# Nanobody mutations at the interface with an Acinetobacter DUF6527 protein

Target, a DUF6527 family protein from Acinetobacter: MKVQDFDGWYEHKCPGCNELHFIAVDEPFENGQQWTFNRDVNKPTFSPSINIVGKCHYFIKDGFIQYCSDSKHELAGQTIELPDMG

Starting binder, a 122-residue nanobody: QVQLVESGGGLVQPGGSLRLSCAASGFTSSKVIMGWYRQAPGKQRELVAHFINDSRIDYADSVKGRFTISGDNAKNTVYLQMNSLKPEDTAVYYCNAIEKGDDTIPRTVDYWGQGTQVTVSS

Backbone model:
């Protein structure tokens, strides 16, 4: 699986940051905005983008991580397959 | 502003124990993921543990059975009990915290402490 439940957050590996990142799918923001997840742990899609402020900005679509050019690492602007969580 | 203050690092012999603490303040969210990463000289920073509550914890395979992460909700503090320490555990240990950003757009903010040195050597 490429994403894994972590008490209502979904965790995944970020190859660009060499870290685990977490998406709070089931917790709306105060303005009512919220990440959505297609519930496919093998070909995950989340919307909207994942933005770790000042660090890493990307989309996850069909099991691929699509880094935005403003990400602060060498994979900025590239698309790669999400690694398996192990 | 969020602050993470680490303590408990030091020099210890192989087989020994240390307990790291990370005191946190200033979160705007009620649900925060805390954890520890470590970085040895010349190596990439690597996960040690993530903690959200007593029922949901990640450990790196290299520390399972030797390290225990725990939290004290009353004090916004996370602890890393490190037992059976090995020379391979020598690294700077960084406290990490992750919360939802404010409500303007969906985003995440991560925070890092300054690091505390753990040295395992005879």
């Amino acid at each position: 699986m490429k994403v894994q439940d972590f008490d209502g957050w979904y965790e995944h590996k970020c190859p660009g940051c060499n870290e685990l990142h977490f998406i709070a799918v089931d917790e709306p923001f105060e303005n009512g905005q919220q990440w959505t997840f297609n519930r496919d742990v093998n070909k995950p899609t989340f919307s909207p983008s994942i933005n770790i402020v000042g660090k890493c900005h990307y989309f996850i679509k069909d099991g691929f991580i699509q880094y935005c050019s403003d990400s602060k690492h060498e994979l900025a602007g590239q698309t790669i397959e999400l690694p398996d969580m192990g | 502003q969020v602050q993470l203050v680490e303590s408990g690092g030091g020099l210890v012999q192989p087989g020994g124990s240390l307990r790291l603490s990370c005191a946190a303040s200033g979160f705007t969210s009620s649900k925060v993921i805390m954890g520890w990463y470590r970085q040895a000289p010349g190596k990439q920073r690597e996960l040690v543990a993530h903690f959200i509550n007593d029922s949901r914890i990640d450990y790196a395979d290299s520390v399972k059975g030797r390290f225990t992460i725990s939290g004290d909700n009353a004090k916004n503090t996370v602890y890393l009990q490190m037992n059976s320490l090995k020379p391979e555990d020598t690294a700077v240990y960084y406290c990490n915290a992750i919360e939802k950003g404010d409500d303007t757009i969906p985003r995440t903010v991560d925070y890092w402490g300054q690091g505390t040195q753990v040295t395992v050597s005879s």

All structures and outcomes described here were computed, and none came from an assay. Residues are numbered sequentially along each chain, not by an antibody scheme.

The site combined strands with neighboring loops. Target Phe6, Trp9, Leu20 and Phe22 formed a hydrophobic patch, bordered by the acidic Asp7, Glu11 and Glu27, which met the binder's CDR1 and CDR2 loops. CDR3 reached across target Phe29 and Trp35 and paired its backbone with target Asn51 and Val53, while the framework lay against target Asn18, Glu19 and Leu20.

In each round, a script mutated the reference, meaning the best design so far, and the variant was compared with it.

## CDR3 and the hydrophobic patch

Round 1 changed binder Asp102 to Trp, Asp103 to Gln and Arg107 to Met, and the predicted effect on binding was destabilizing. Within this stretch of CDR3, position 102 had no lasting contact with either side chain. Gln103 gained a backbone hydrogen bond to target Asn31, and Met107 rested on target Asn51 and Val53 as arginine had. Binder Lys100 lost its packing against target Glu27, but no single mutation could be blamed.

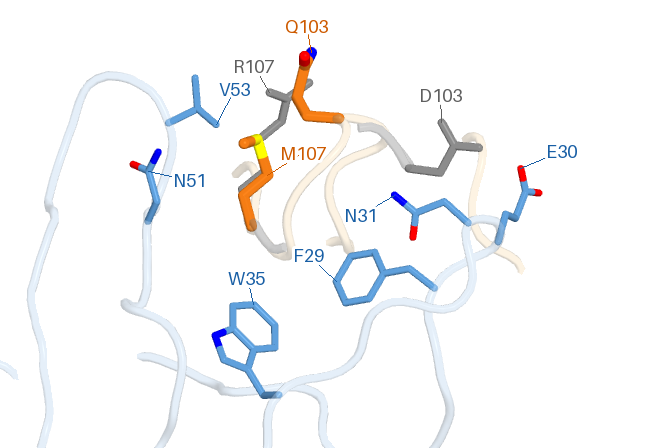
Binder Arg107 to Met and Asp103 to Gln near target Phe29, Asn31, Asn51 and Val53, with old side chains gray, new ones orange and target residues blue. In every panel, a dashed line is a polar contact in that particular model; the text goes by what most predictions agree on, which may be fewer bonds.

Round 2 introduced Ile52 to Met, Arg56 to Gly and Thr104 to Ser into the binder, which improved predicted binding. In CDR2, Met52 kept the contacts with target Phe6 and Asp7, whereas Gly56 gave up most of arginine's interactions, including a salt bridge to target Glu11. In CDR3, Ser104 kept the backbone hydrogen bond to target Asn31 and also settled against that residue.

Elsewhere, binder Ser55 met target Asp7 and binder Lys100 formed a salt bridge with target Glu27, although binder Lys31 lost its bridge to target Asp7. The loops may have found a better overall fit. All three mutations were carried into the new reference.

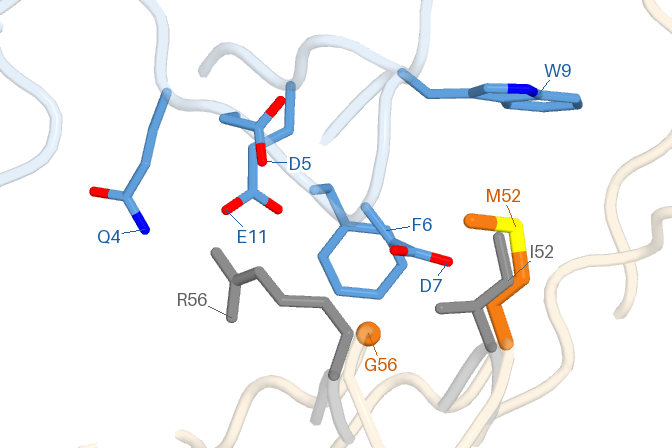
Binder Arg56 to Gly and Ile52 to Met beside target Phe6, Asp7, Trp9 and Glu11.

Carrying Arg107 to Phe in round 3, the binder formed a weaker modelled interaction than the reference. The ring touched the same target residues, Asn51 and Val53, while the bridge from binder Lys100 to target Glu27 disappeared. As with methionine earlier, a hydrophobic replacement removed a charge and found no new partner.

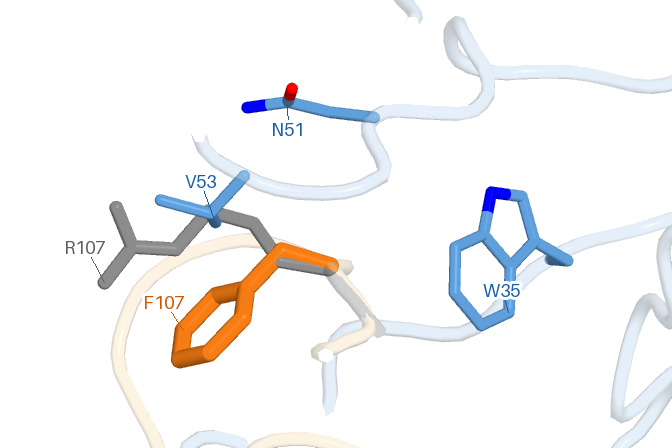
Binder Arg107 to Phe with target Trp35, Asn51 and Val53.

Taken on its own in round 4, binder Ile33 to Trp appeared to strongly disfavor binding in the model. Both side chains at this CDR1 position sat on target Phe6, Trp9 and Phe22. With tryptophan, however, binder His50 lost contact with target Phe6, and binder Met52 and Ser55 with target Asp7. The bulky indole may have propped CDR2 away from the surface.

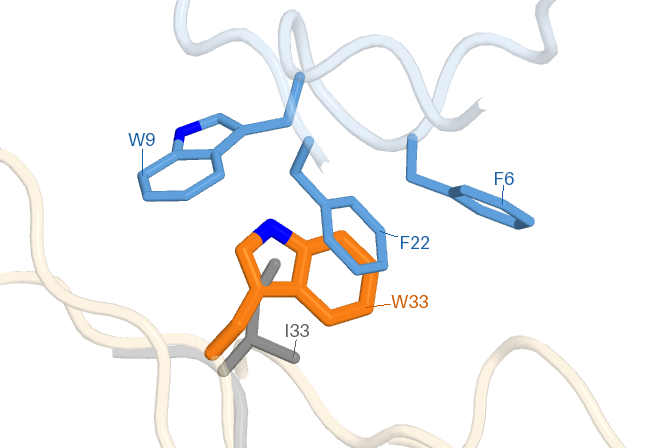
Binder Ile33 to Trp among target Phe6, Trp9 and Phe22.

## Around target Trp35 and Glu11

The binder mutations in round 5 were Gly56 to Arg, Asp58 to Asn and Pro106 to Tyr, a set computed to destabilize binding. Arg56 again lay on target Phe6 and Asp7, without its former salt bridge, and Asn58 hydrogen-bonded to target Glu11. Tyr106 kept proline's partners, including target Phe29 and Trp35, and added a hydrogen bond to the backbone of target Gln34. Binder His50 and Ser55 lost some packing, but these mixed changes did not pinpoint a cause.

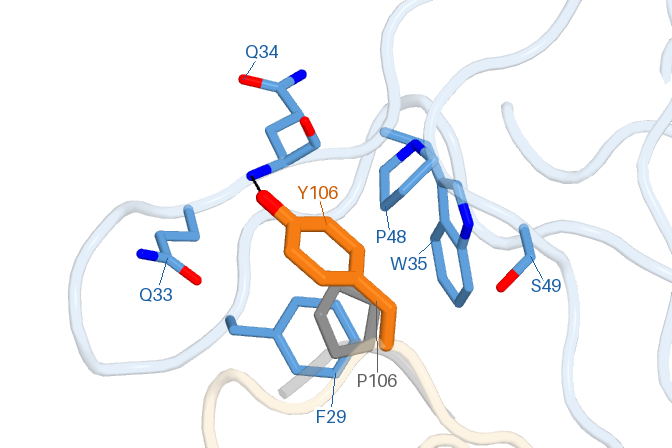
Binder Pro106 to Tyr with target Phe29, Gln33, Gln34, Trp35 and Pro48.

When introduced into CDR3 in round 6, Pro106 to Tyr, Thr108 to Tyr and Val109 to Leu impaired predicted binding. Tyr108 reached target Trp9, Ile50 and Ile52 and hydrogen-bonded to the target backbone at Phe22 and Ala24. Tyr106 again bonded to target Gln34, and Leu109 stayed on target Val53. Fitting these larger residues may have displaced the rest of the loop, since binder Lys100 lost its salt bridge and binder Ser104 its backbone hydrogen bond.

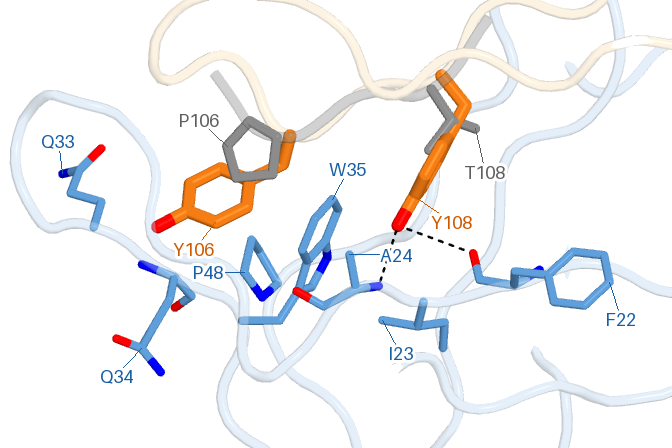
Binder Pro106 to Tyr and Thr108 to Tyr near target Phe22, Ala24, Gln34 and Trp35.

With Asp58 to Phe in round 7, the binder's predicted interaction was far weaker than that of the reference. This CDR2 aspartate had touched target Phe6 while lying near the like charge of target Glu11. Phenylalanine kept the contact and removed the repulsion, but plausibly left the target carboxylate beside a ring that could not hydrogen-bond to it. Packing of binder Ser55 on target Asp7 and binder Pro106 on target Gln34 was also lost.

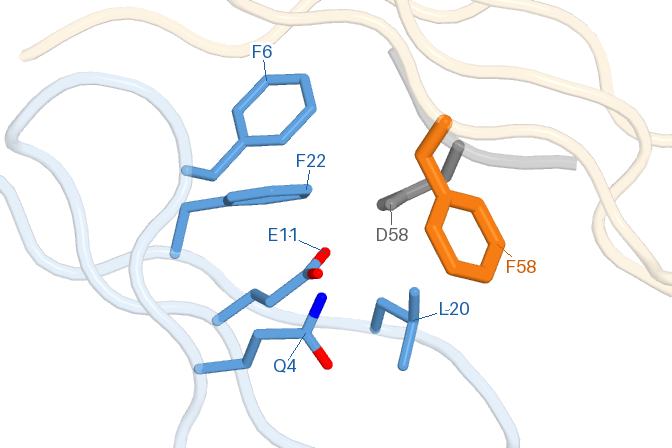
Binder Asp58 to Phe beside target Phe6, Glu11, Leu20 and Phe22.

By itself, binder Asp58 to His in round 8 appeared to favor binding in the model. In place of aspartate's contact with target Phe6, histidine packed against target Glu11 and Leu20 and hydrogen-bonded to the glutamate. The contrast with phenylalanine suggested that a ring suited this spot when it also offered a polar partner. His58 was carried into the new reference.

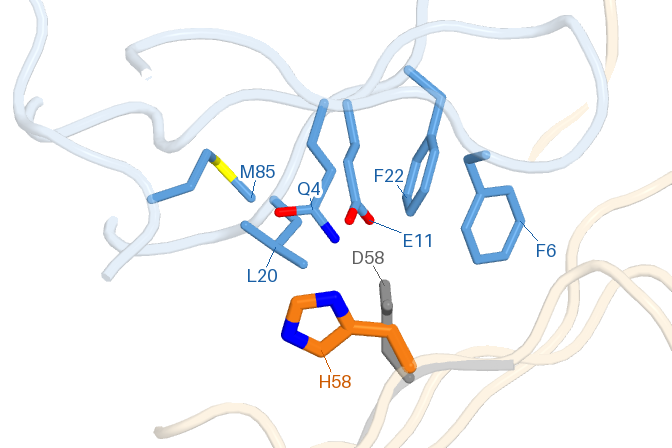
Binder Asp58 to His beside target Phe6, Glu11, Leu20 and Met85.

## The aromatic surfaces and target Glu27

Round 9 changed binder Ile33 to Leu, Gly101 to Phe and Pro106 to Val, and the predicted effect was strongly destabilizing. Ile33 had occupied the hydrophobic patch, Pro106 had lain against target Phe29, Trp35 and Pro48, and Gly101 had only grazed target Phe29. The variant could not be placed reliably on the target, so there were no new contacts to interpret.

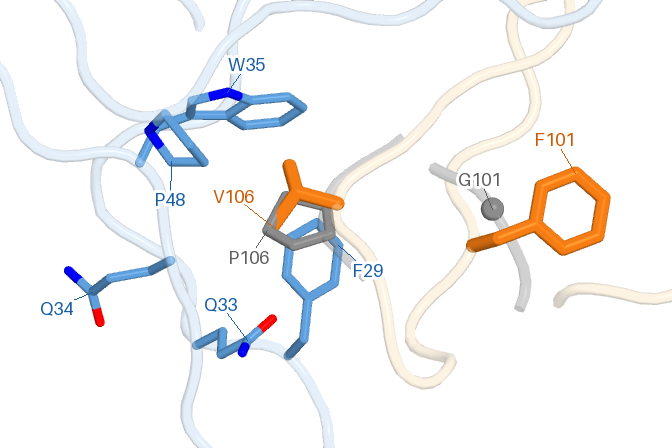
Binder Pro106 to Val and Gly101 to Phe with target Phe29, Trp35 and Pro48.

Introduced into CDR1 in round 10, Lys31 to Gly impaired computed binding. Lysine had leaned on target Trp9 and formed a salt bridge with target Glu27. Glycine lost the bridge and nearly all contact with the ring, and may also have loosened the loop.

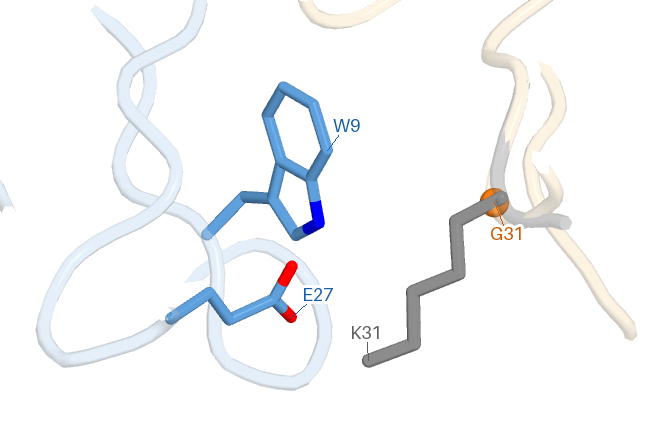
Binder Lys31 to Gly near target Trp9 and Glu27.

In round 11, the binder carrying His50 to Arg was predicted to interact far more weakly than the reference. This CDR2 histidine had rested on target Leu20 and Phe22. A long, charged side chain was probably hard to accommodate against those nonpolar residues, though no dependable arrangement of the complex emerged to show it.

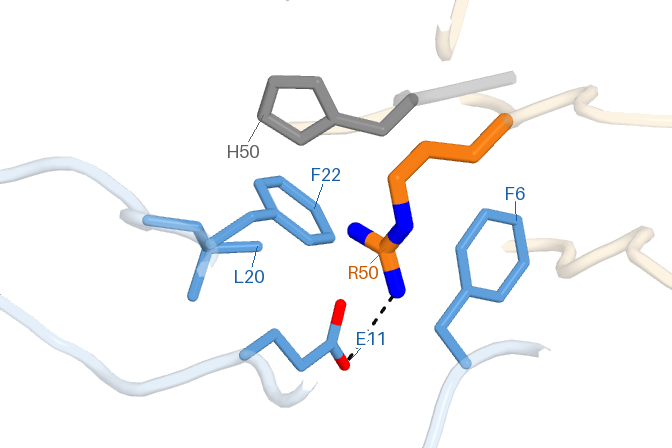
Binder His50 to Arg with target Phe6, Glu11, Leu20 and Phe22.

Taken alone in round 12, binder Lys31 to Thr appeared neutral for predicted binding. Threonine lost the salt bridge to target Glu27 but still packed against target Trp9. Set beside the glycine result, this suggested that a side chain covering the ring mattered more than the charge. The reference kept Lys31.

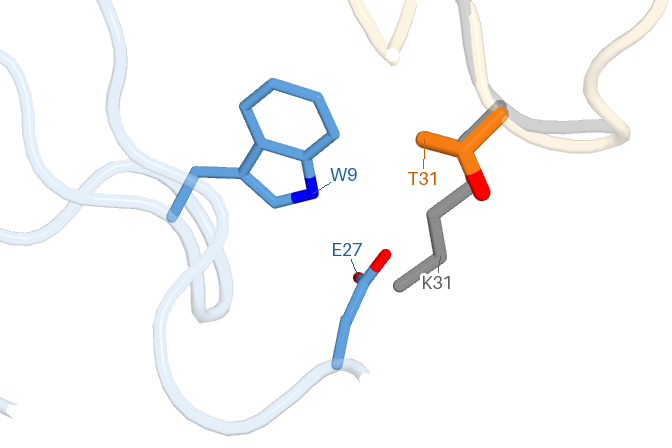
Binder Lys31 to Thr near target Trp9 and Glu27.

Round 13 combined binder Ile33 to Leu, Gly56 to Ser and Asp103 to Asn, and was computed to destabilize binding greatly. Leu33 touched the same aromatics as isoleucine, Ser56 added packing and a hydrogen bond to target Asp7, and Asn103 remained peripheral. Binder His58, however, no longer packed against target Glu11 and Leu20. Leucine's different branching may have shifted the fit, but its effect was not isolated.

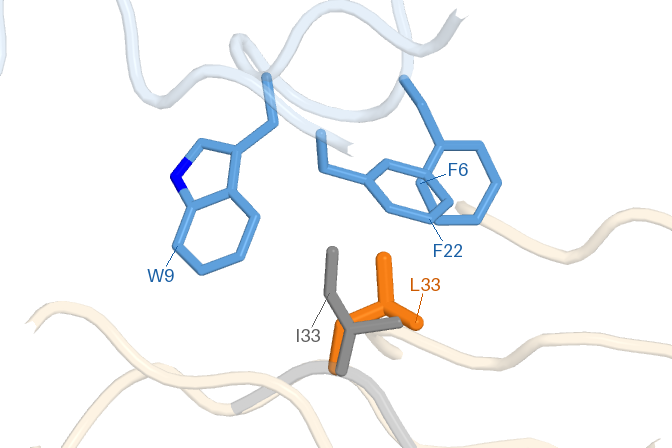
Binder Ile33 to Leu among target Phe6, Trp9 and Phe22.

## CDR3 backbone contacts and the CDR2 edge

Placed together in the binder in round 14, Ile33 to Tyr, Ser104 to Arg and Thr108 to Ile severely impaired predicted binding. The original residues had engaged the hydrophobic patch, target Asn31, and the target backbone at Asn51 and Val53, respectively. The variant's position on the target was too uncertain to describe. Crowding by Tyr33 would agree with the tryptophan result, although either other mutation could have contributed.

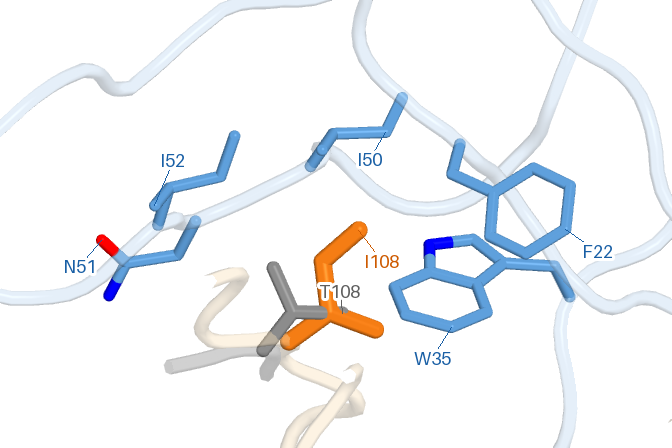
Binder Thr108 to Ile with target Phe22, Trp35, Ile50, Asn51 and Ile52.

Carrying Ser104 to Thr in round 15, the binder roughly matched the reference in predicted strength. Threonine lost serine's packing on target Asn31 but preserved the backbone hydrogen bond. This reversal suggested that the gain in round 2 came mainly from one or both CDR2 mutations. Ser104 stayed.

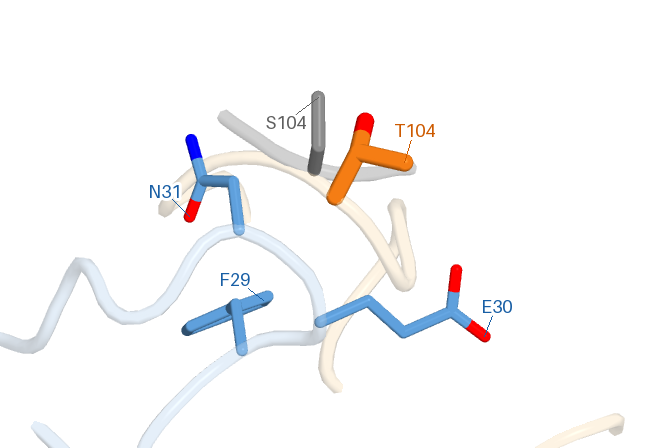
Binder Ser104 to Thr beside target Phe29, Glu30 and Asn31.

Taken as a set in round 16, binder His50 to Asn, Ser55 to Pro and Thr108 to Ile appeared to disfavor modelled binding. Asn50 kept target Phe22 but exchanged target Leu20 for Phe6, and Pro55 largely withdrew from target Asp7. Ile108 preserved the backbone pairing and added contacts with target Trp9 and Ile52. The CDR2 losses may have outweighed that packing, or the packing may not have helped.

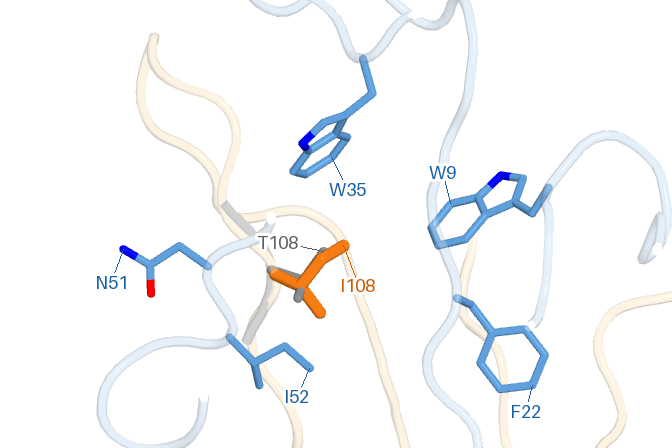
Binder Thr108 to Ile with target Trp9, Phe22, Trp35, Asn51 and Ile52.

Round 17 changed binder Asp103 to Leu, and the predicted effect was neutral. Either side chain only brushed target Phe29, which probably explained why replacing a charge with a hydrophobic group mattered so little. The reference retained Asp103.

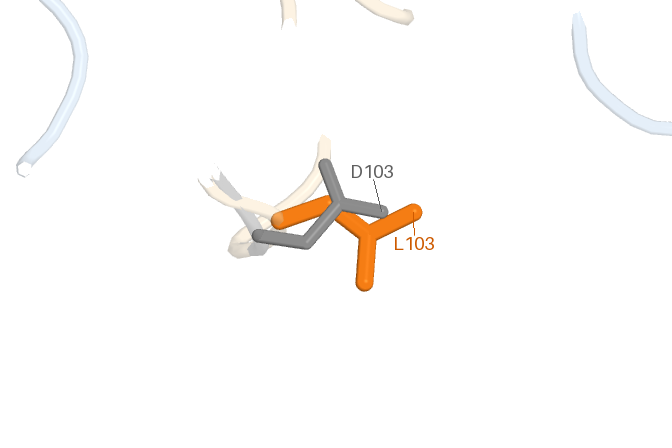
Binder Asp103 to Leu, with no target residue close enough to draw.

When introduced in round 18, binder Ser55 to Pro, His58 to Asn and Ile105 to Val sharply impaired predicted binding. Asn58 still hydrogen-bonded to target Glu11, but packed against target Phe6 instead of Glu11 and Leu20. Pro55 scarcely reached target Asp7, and binder Asn53 lost its hydrogen bond to that residue. Position 105 stayed at the fringe near target Phe29, so the CDR2 mutations were the likelier cause.

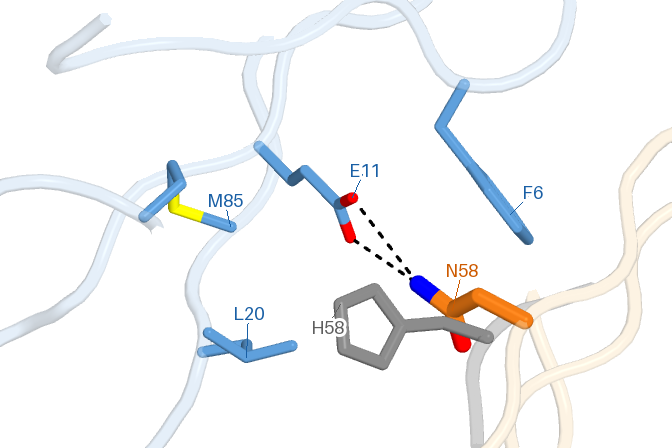
Binder His58 to Asn beside target Phe6, Glu11, Leu20 and Met85.

## The whole interface

The best design was the round 8 reference, which carried Ile52 to Met, Arg56 to Gly, Asp58 to His and Thr104 to Ser. It was predicted to bind better than the starting nanobody, and its interface was modelled with confidence.

Final binder: QVQLVESGGGLVQPGGSLRLSCAASGFTSSKVIMGWYRQAPGKQRELVAHFMNDSGIHYADSVKGRFTISGDNAKNTVYLQMNSLKPEDTAVYYCNAIEKGDDSIPRTVDYWGQGTQVTVSS

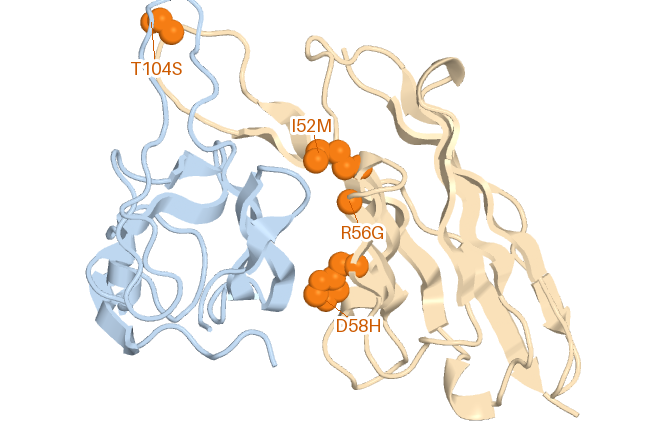
The final complex, with the target pale blue, the binder pale orange and side chains that differ from the start as orange spheres.

At the target's hydrophobic patch, the predictions favored keeping the compact binder residues Ile33 and His50, with a side chain such as lysine or threonine at position 31 to cover target Trp9. At the acidic border they favored a polar ring, binder His58, facing target Glu11. Binder Met52 and Gly56, adopted together, accompanied contacts from binder Asn53 and Ser55 to target Asp7.

In CDR3, the favored arrangement had Lys100 bridging to target Glu27, Arg107 lying along target Asn51 and Val53, and Thr108 pairing with their backbone. Pro106 rested on target Phe29 and Trp35, although it and Thr108 were replaced only in combinations. Binder position 104 accepted serine or threonine, and position 103 aspartate or leucine. The framework contacts were never varied.

The predictions argued against bulky aromatics at binder position 33, where even leucine appeared only in much poorer variants. They also disfavored glycine at 31, arginine at 50, phenylalanine at 58 or 107 and, less certainly, proline at 55. Added contacts alone were a poor guide, as variants that gained them locally often lost others across the interface.